# Substitutions in an antibody Fv modeled against a carrier domain-containing protein

The target is a carrier domain-containing protein from Alphaproteobacteria.

Target sequence: MTKDEIRTAIIQEIGEIAPEVDASGVDDGEDLRDALDLDSMDIFNLIAALHQRFDIDIPDRAATQFLTIGSATAWLADHVQES

Starting Fv: VH: DVQLQESGPSLVKPSQTLSLTCSVTGDVGIIMEISWIRKFPGNRLEYMGYVDSRGDTFYNPSLKSRISITRDTSKNQYYLDLNSVTTEDTATYYCANGTFAYWGQGTLVTVSA VL: DIVLTQSPATLSVTPGNSVSLSCRASQSVDFFLHWYQQKSHESPRLLIKAADILMSGIPSRFSGSGSGTDFTLSINSVETEDFGMYFCQQFNPDNHTFGGGTKLEIK

Backbone model:
Amino acid sequence: MTKDEIRTAIIQEIGEIAPEVDASGVDDGEDLRDALDLDSMDIFNLIAALHQRFDIDIPDRAATQFLTIGSATAWLADHVQES
Amino acid sequence: DVQLQESGPSLVKPSQTLSLTCSVTGDVGIIMEISWIRKFPGNRLEYMGYVDSRGDTFYNPSLKSRISITRDTSKNQYYLDLNSVTTEDTATYYCANGTFAYWGQGTLVTVSA
Amino acid sequence: DIVLTQSPATLSVTPGNSVSLSCRASQSVDFFLHWYQQKSHESPRLLIKAADILMSGIPSRFSGSGSGTDFTLSINSVETEDFGMYFCQQFNPDNHTFGGGTKLEIK
Repeated sequence: MTKDEIRTAIIQEIGEIAPEVDASGVDDGEDLRDALDLDSMDIFNLIAALHQRFDIDIPDRAATQFLTIGSATAWLADHVQES
Repeated sequence: DVQLQESGPSLVKPSQTLSLTCSVTGDVGIIMEISWIRKFPGNRLEYMGYVDSRGDTFYNPSLKSRISITRDTSKNQYYLDLNSVTTEDTATYYCANGTFAYWGQGTLVTVSA
Repeated sequence: DIVLTQSPATLSVTPGNSVSLSCRASQSVDFFLHWYQQKSHESPRLLIKAADILMSGIPSRFSGSGSGTDFTLSINSVETEDFGMYFCQQFNPDNHTFGGGTKLEIK
């Protein structure tokens, strides 16, 4: 998958977690909690959704990478391989 | 379902190397990282380190010169080696996945002359 | 290293009463804190993920709260199967330290 495809997937999963939120305009470096008024549970629900979508175990130590779209995209691009 | 199980000797002599295996069965494809944790007599837990799906490791600085965590991808097995053990390494040893949702049963290792 | 201090060390309670267990971190861990239950001769069981997220299959009488340095595990109406050890663990970042534990015992 390309980084653009991964980024799009992250935005889609944010929309599933918080249906009233439009993440497409969020800057890649912005903390999702501040930009979209998300809480800790929303971040871990996003991680769970991405785990299912990409079929990858996201370890707890990586949780801080999922606070922004940019870092989440980079982490997934580094760890996800096409089968 | 995923199941983890520790195996290895229950008795090790001082100055030897403690070697344990964590075997993963069931839905093994979802496991990308294995951590080792030990519980001392007196209920103190210590995080020992991890190995991930790329072979990258982290070791607790208190153990860094003595510890090695490795894996065999063909066997779905993960290994802990702890060198130069003393009686203070007597503990129950656990393996767990990267989200700590799955733990092995634990194996008691006694270090005694 | 981040030190987690759990209090009290032992908590005696009559079944049916409610309790709160404290975990304090030496520096902020944001919400990156887990709570575990461990009964005799068992492995740790993850109860509460990331400060306040109840794990699937855990009774709703368990709840977690807090962020930063002060965290609380609450058990509403303690049942006899709840007695045992409770540990907190921080996971921010790699060297995941544990608290010293609270023993929950029958009064």

All structures and binding outcomes here are predictions from modeling, and none is a measurement.

## Step 1: H:S53T

H:S53, in CDR-H2, has no steady contact with the target. (H: and L: mark the antibody's heavy and light chains, unprefixed residues are the target's, and each chain is numbered sequentially.) In terms of predicted binding, H:S53T improves on the starting design and becomes the incumbent.

The threonine packs against D57, although H:R54 loses its salt bridge to D78. The added methyl group probably reaches a surface that serine cannot.

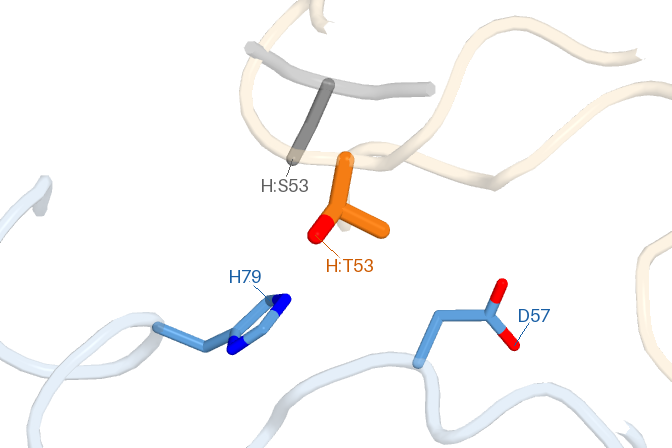
H:S53T near D57 and H79, with the old side chain in gray, the new one in orange and target residues in blue. The close-ups each come from a single predicted structure, whose polar contacts are dashed; the text follows the consensus of the predictions, so the two can differ.

## Step 2: L:F32Y

L:F32, in CDR-L1, rests against A63 and T64. The flag on L:F32Y is a predicted loss of affinity, so the incumbent stays.

The Fv adopts a different pose, with the tyrosine on N45 and A48. The original site may have little room for a hydroxyl at the tip of the ring.

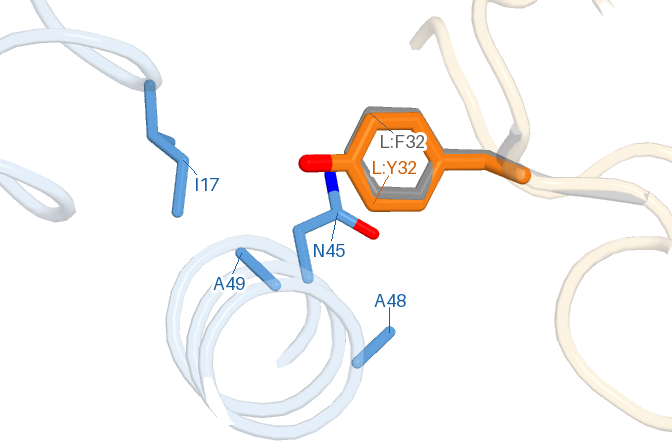
L:F32Y with I17, N45, A48 and A49, the old binder laid onto the new pose.

## Step 3: H:I30R/L:F31I

H:I30, in CDR-H1, lies along the target loop D55, I56 and D57, while L:F31 touches R33, S40, I43, F44 and L67. With H:I30R/L:F31I, the modeled complex holds about as well as before, and the pair is not kept.

The arginine forms a salt bridge with D55, a hydrogen bond with H51 and a backbone hydrogen bond with D57, and H:R54 regains D78. The smaller isoleucine keeps only S40 and F44. Gains and losses may cancel, or both substitutions may matter little.

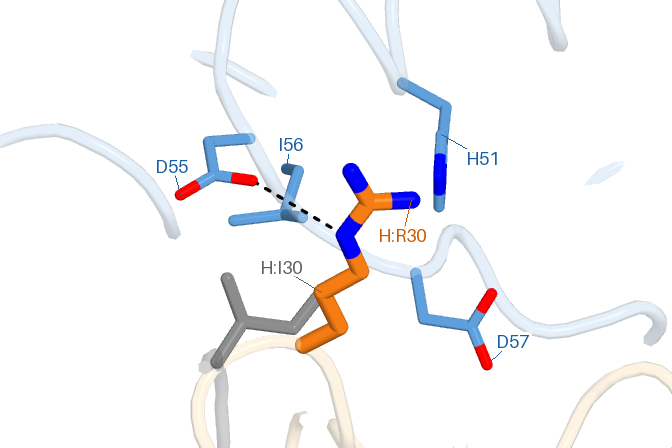
H:I30R with H51, D55, I56 and D57.

## Step 4: L:D30W

L:D30, in CDR-L1, forms a salt bridge with R33. For predicted binding, L:D30W is a step backward from the incumbent and is dropped.

Tryptophan packs on R33 and L67, and neighboring L:F31 loses I43. The added bulk apparently cannot make up for the charge pair.

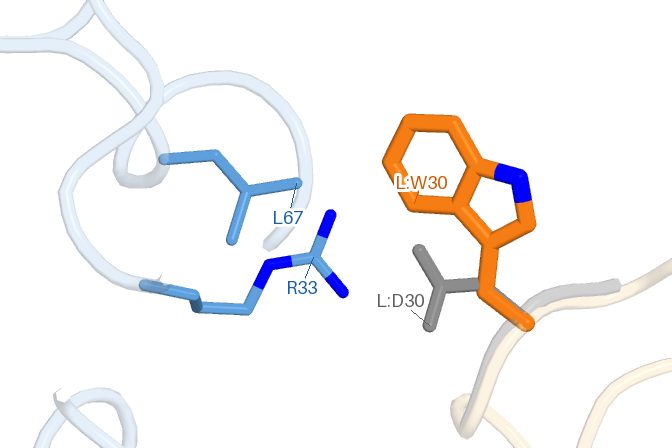
L:D30W with R33 and L67.

## Step 5: H:G98Y/L:I53L

H:G98, in CDR-H3, makes a backbone-to-backbone hydrogen bond with D60. L:I53, in CDR-L2, sits on M41 and F44. The prediction flags H:G98Y/L:I53L for a large affinity loss, and the incumbent stands.

The pose changes, putting the tyrosine on F44 and A63 and the leucine on H51. A ring in place of glycine plausibly prevents the close backbone approach to D60, though the leucine may contribute too.

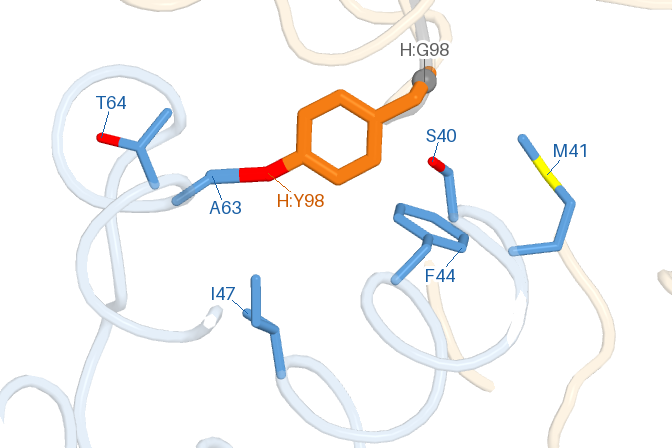
H:G98Y with S40, M41, F44, I47, A63 and T64, the old binder laid onto the new pose.

## Step 6: H:Y50N

H:Y50, in CDR-H2, packs against R61 and hydrogen-bonds to it. After H:Y50N, the complex is predicted to be about as strong as before, and the incumbent keeps its tyrosine.

Asparagine only grazes R61. The tyrosine's contacts may be dispensable because H:E33 and H:D52 already pair with that arginine.

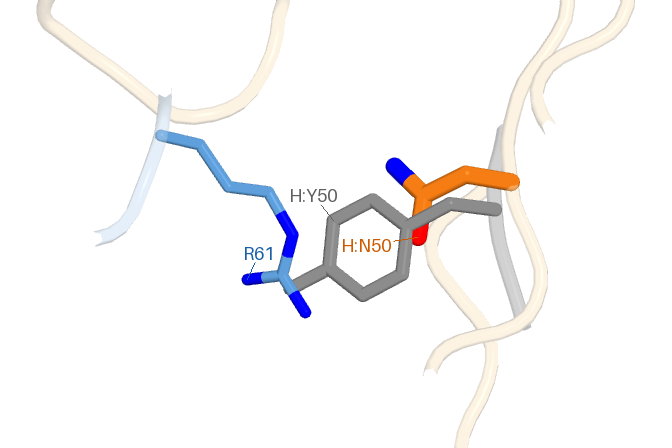
H:Y50N with R61.

## Step 7: H:D56S/L:N92Y

H:D56, in CDR-H2, has no lasting target contact, and L:N92, in CDR-L3, just brushes R61. In terms of modeled binding, H:D56S/L:N92Y is an improvement, and both substitutions enter the incumbent.

The tyrosine packs on T64 and L:P93 now meets R61, while the serine stays out of contact. Broader CDR-L3 packing is a likely explanation, but removing a negative charge near an acidic target could also help.

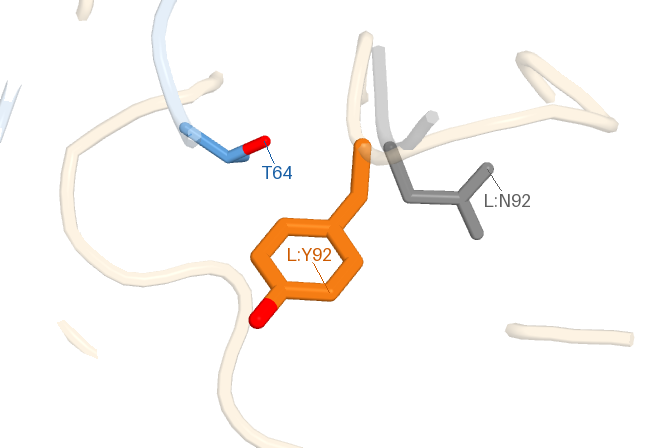
L:N92Y with T64.

## Step 8: L:F32N/L:K49R

L:F32 contacts A63 and T64, and the framework residue L:K49 lies against F44. L:F32N/L:K49R is flagged as making little difference to predicted affinity and is not carried forward.

Asparagine hydrogen-bonds to T64, and arginine keeps F44 while adding a salt bridge to D60. Elsewhere, L:F91 loses F44, and both L:F31 and L:D52 lose S40. The new polar contacts may roughly repay those losses.

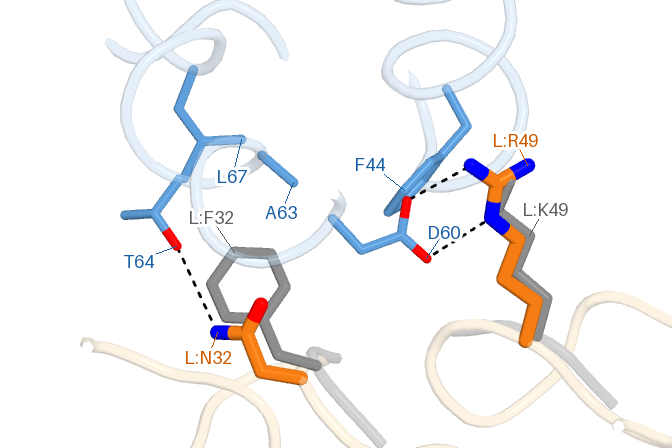
L:K49R and L:F32N with F44, D60, A63, T64 and L67.

## Step 9: L:H34K/L:F91R

L:H34, in CDR-L1, hydrogen-bonds to D60, and L:F91, in CDR-L3, packs on F44 and D60. Owing to L:H34K/L:F91R, the predicted complex weakens sharply, and the pair is discarded.

The model finds no reliable pose, so there are no new contacts to read. Positive charges might seem to suit D60, but two long, charged side chains are probably hard to bury where two rings sat.

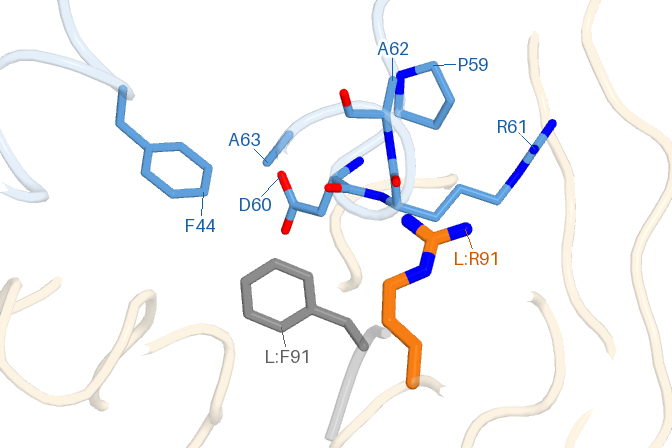
L:F91R with F44, P59, D60, R61, A62 and A63, the variant laid onto the earlier design's pose.

## Step 10: L:D30E/L:P93G

L:D30 pairs with R33, and L:P93, in CDR-L3, rests on R61 and T64. Predicted binding with L:D30E/L:P93G falls behind the incumbent's, so neither is kept.

Glutamate preserves the R33 salt bridge, but glycine makes no steady contact and L:D94 loses its salt bridge to R61. A looser CDR-L3 is a reasonable suspect, although the longer acid is not tested alone.

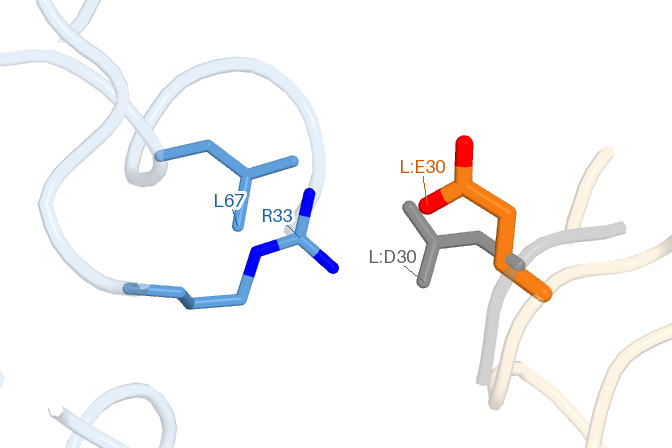
L:D30E with R33 and L67.

## Step 11: H:A101D/L:F31I

H:A101, in CDR-H3, has no consistent target contact, while L:F31 spans R33, S40, I43, F44 and L67. The flag on H:A101D/L:F31I is a predicted affinity gain, and this becomes the incumbent.

The aspartate stays clear of the target and isoleucine touches only S40, but L:F32 extends onto F44 and L67. L:P93 and L:D94 lose R61, and L:D52 loses S40. Shrinking L:F31 may let its neighbor settle in. However, the same substitution brings no net gain in step 3, so the aspartate could be helping indirectly.

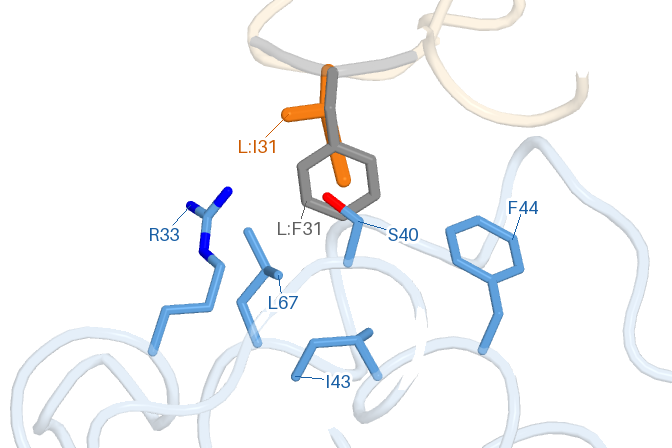
L:F31I with R33, S40, I43, F44 and L67.

## Step 12: H:Y50L/L:F32Y

H:Y50 packs on and hydrogen-bonds to R61, and L:F32 now covers F44, A63, T64 and L67. With H:Y50L/L:F32Y, the modeled complex becomes much weaker, leaving the incumbent in place.

Leucine still touches R61, without the hydrogen bond. Tyrosine keeps only A63 and T64, while L:K49 gains a salt bridge to D60. Since H:Y50N is tolerated and L:F32Y alone is unfavorable, the hydroxyl on this largely nonpolar patch is the likelier cause.

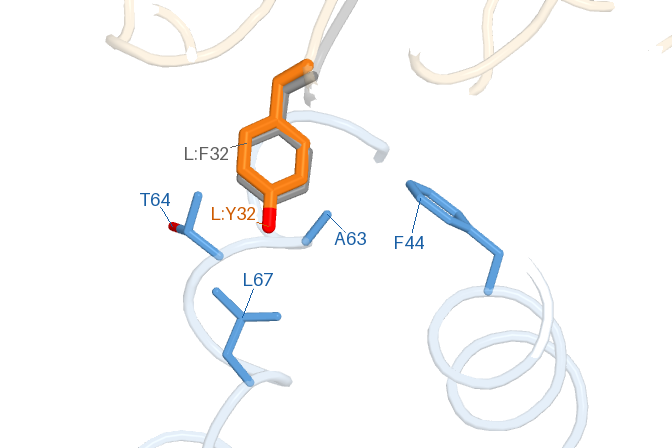
L:F32Y with F44, A63, T64 and L67.

## Step 13: L:D30S/L:A50R

L:D30 holds the salt bridge to R33, and L:A50, in CDR-L2, sits against F44. In terms of expected binding, L:D30S/L:A50R is a long step backward and is set aside.

No dependable pose emerges. Serine cannot form the salt bridge, and arginine probably crowds F44 where only a methyl group stood. Either or both could be responsible.

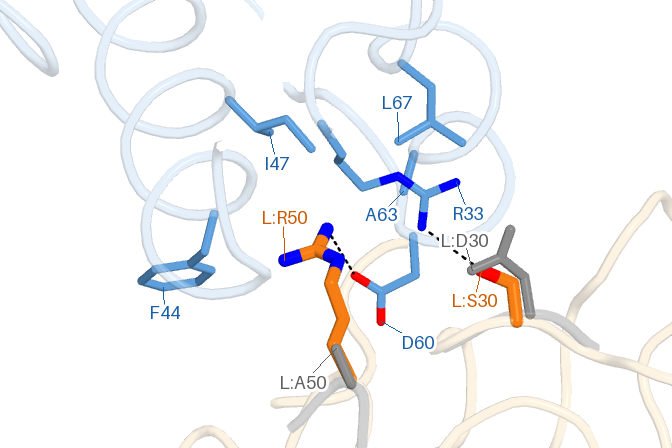
L:A50R and L:D30S with R33, F44, I47, D60, A63 and L67.

## Step 14: H:I30L

H:I30 packs along D55, I56 and D57. H:I30L is flagged as roughly neutral for predicted affinity, and the isoleucine stays.

Leucine keeps D55 and I56, while H:R54 trades packing on E82 for a hydrogen bond to the D78 backbone. Together with step 3, this suggests a permissive position.

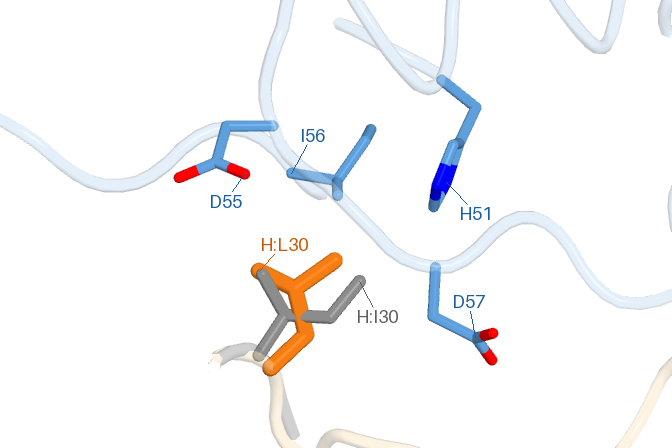
H:I30L with H51, D55, I56 and D57.

## Step 15: H:Y50F/H:G98M

H:Y50 engages R61, and H:G98 bonds to the backbone of D60. Owing to H:Y50F/H:G98M, the computed complex weakens greatly, and the incumbent is unchanged.

In an altered pose, phenylalanine only skims D39, and methionine lightly touches M41, F44 and A63. Because H:Y50N gives up the R61 hydrogen bond at little cost, suspicion falls mainly on replacing the glycine.

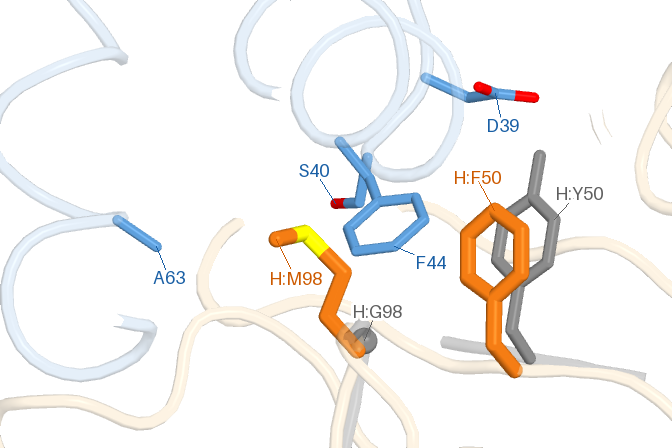
H:G98M and H:Y50F with D39, S40, F44 and A63, the old binder laid onto the new pose.

## Step 16: H:G98N/L:F32N

H:G98 meets the D60 backbone, and L:F32 packs on F44, A63, T64 and L67. For predicted binding, H:G98N/L:F32N falls far behind the incumbent and is dropped.

The model cannot place the Fv with confidence. L:F32N is tolerated alongside L:K49R in step 8, which again points toward the glycine. Still, the phenylalanine has gained contacts since then, so losing it may now cost more.

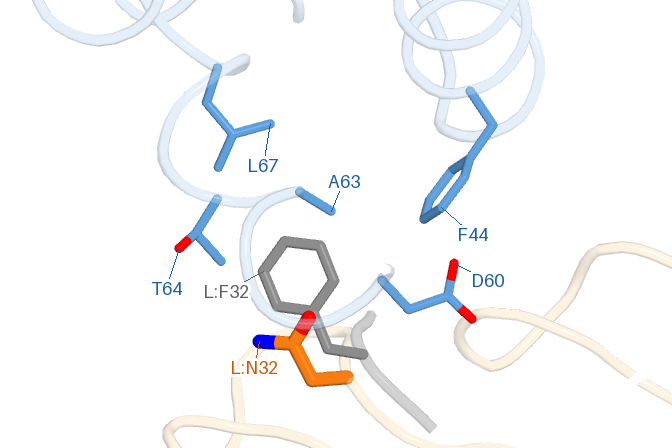
L:F32N with F44, D60, A63, T64 and L67.

## The final design

The best design is the incumbent from step 11, carrying H:S53T/H:D56S/H:A101D/L:F31I/L:N92Y. It has a confidently modeled interface and is predicted to bind far better than the starting Fv.

Final Fv: VH: DVQLQESGPSLVKPSQTLSLTCSVTGDVGIIMEISWIRKFPGNRLEYMGYVDTRGSTFYNPSLKSRISITRDTSKNQYYLDLNSVTTEDTATYYCANGTFDYWGQGTLVTVSA VL: DIVLTQSPATLSVTPGNSVSLSCRASQSVDIFLHWYQQKSHESPRLLIKAADILMSGIPSRFSGSGSGTDFTLSINSVETEDFGMYFCQQFYPDNHTFGGGTKLEIK

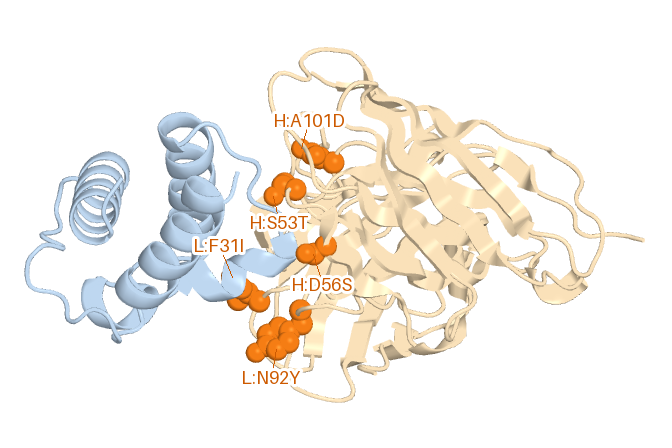
The whole final complex, with the target in pale blue, the binder in pale orange and side chains that differ from the start as orange spheres.

## What this target wants

The predictions favor nonpolar packing around F44, supplied by L:F32, L:A50, L:I53 and L:F91. They prefer phenylalanine to tyrosine at L:F32, and they accept a smaller neighbor in L:I31. Beside D60, they favor glycine at H:G98, with L:H34 providing a second hydrogen bond. Every variant that replaces this glycine fares much worse, although each carries another substitution too.

The target's arginines are met by acids: L:D30 for R33, and H:E33 and H:D52 for R61, though the last two are never varied. H:R54 in turn pairs with D78 and E82. Around this core, the favored designs add modest packing, with H:T53 on D57 and L:Y92 on T64. H:I30 tolerates some change, and H:Y50 accepts asparagine.

The predictions argue against removing the acid at L:D30. With less certainty, since these changes come in pairs, they also disfavor glycine at L:P93 and long positive side chains at L:H34, L:A50 and L:F91.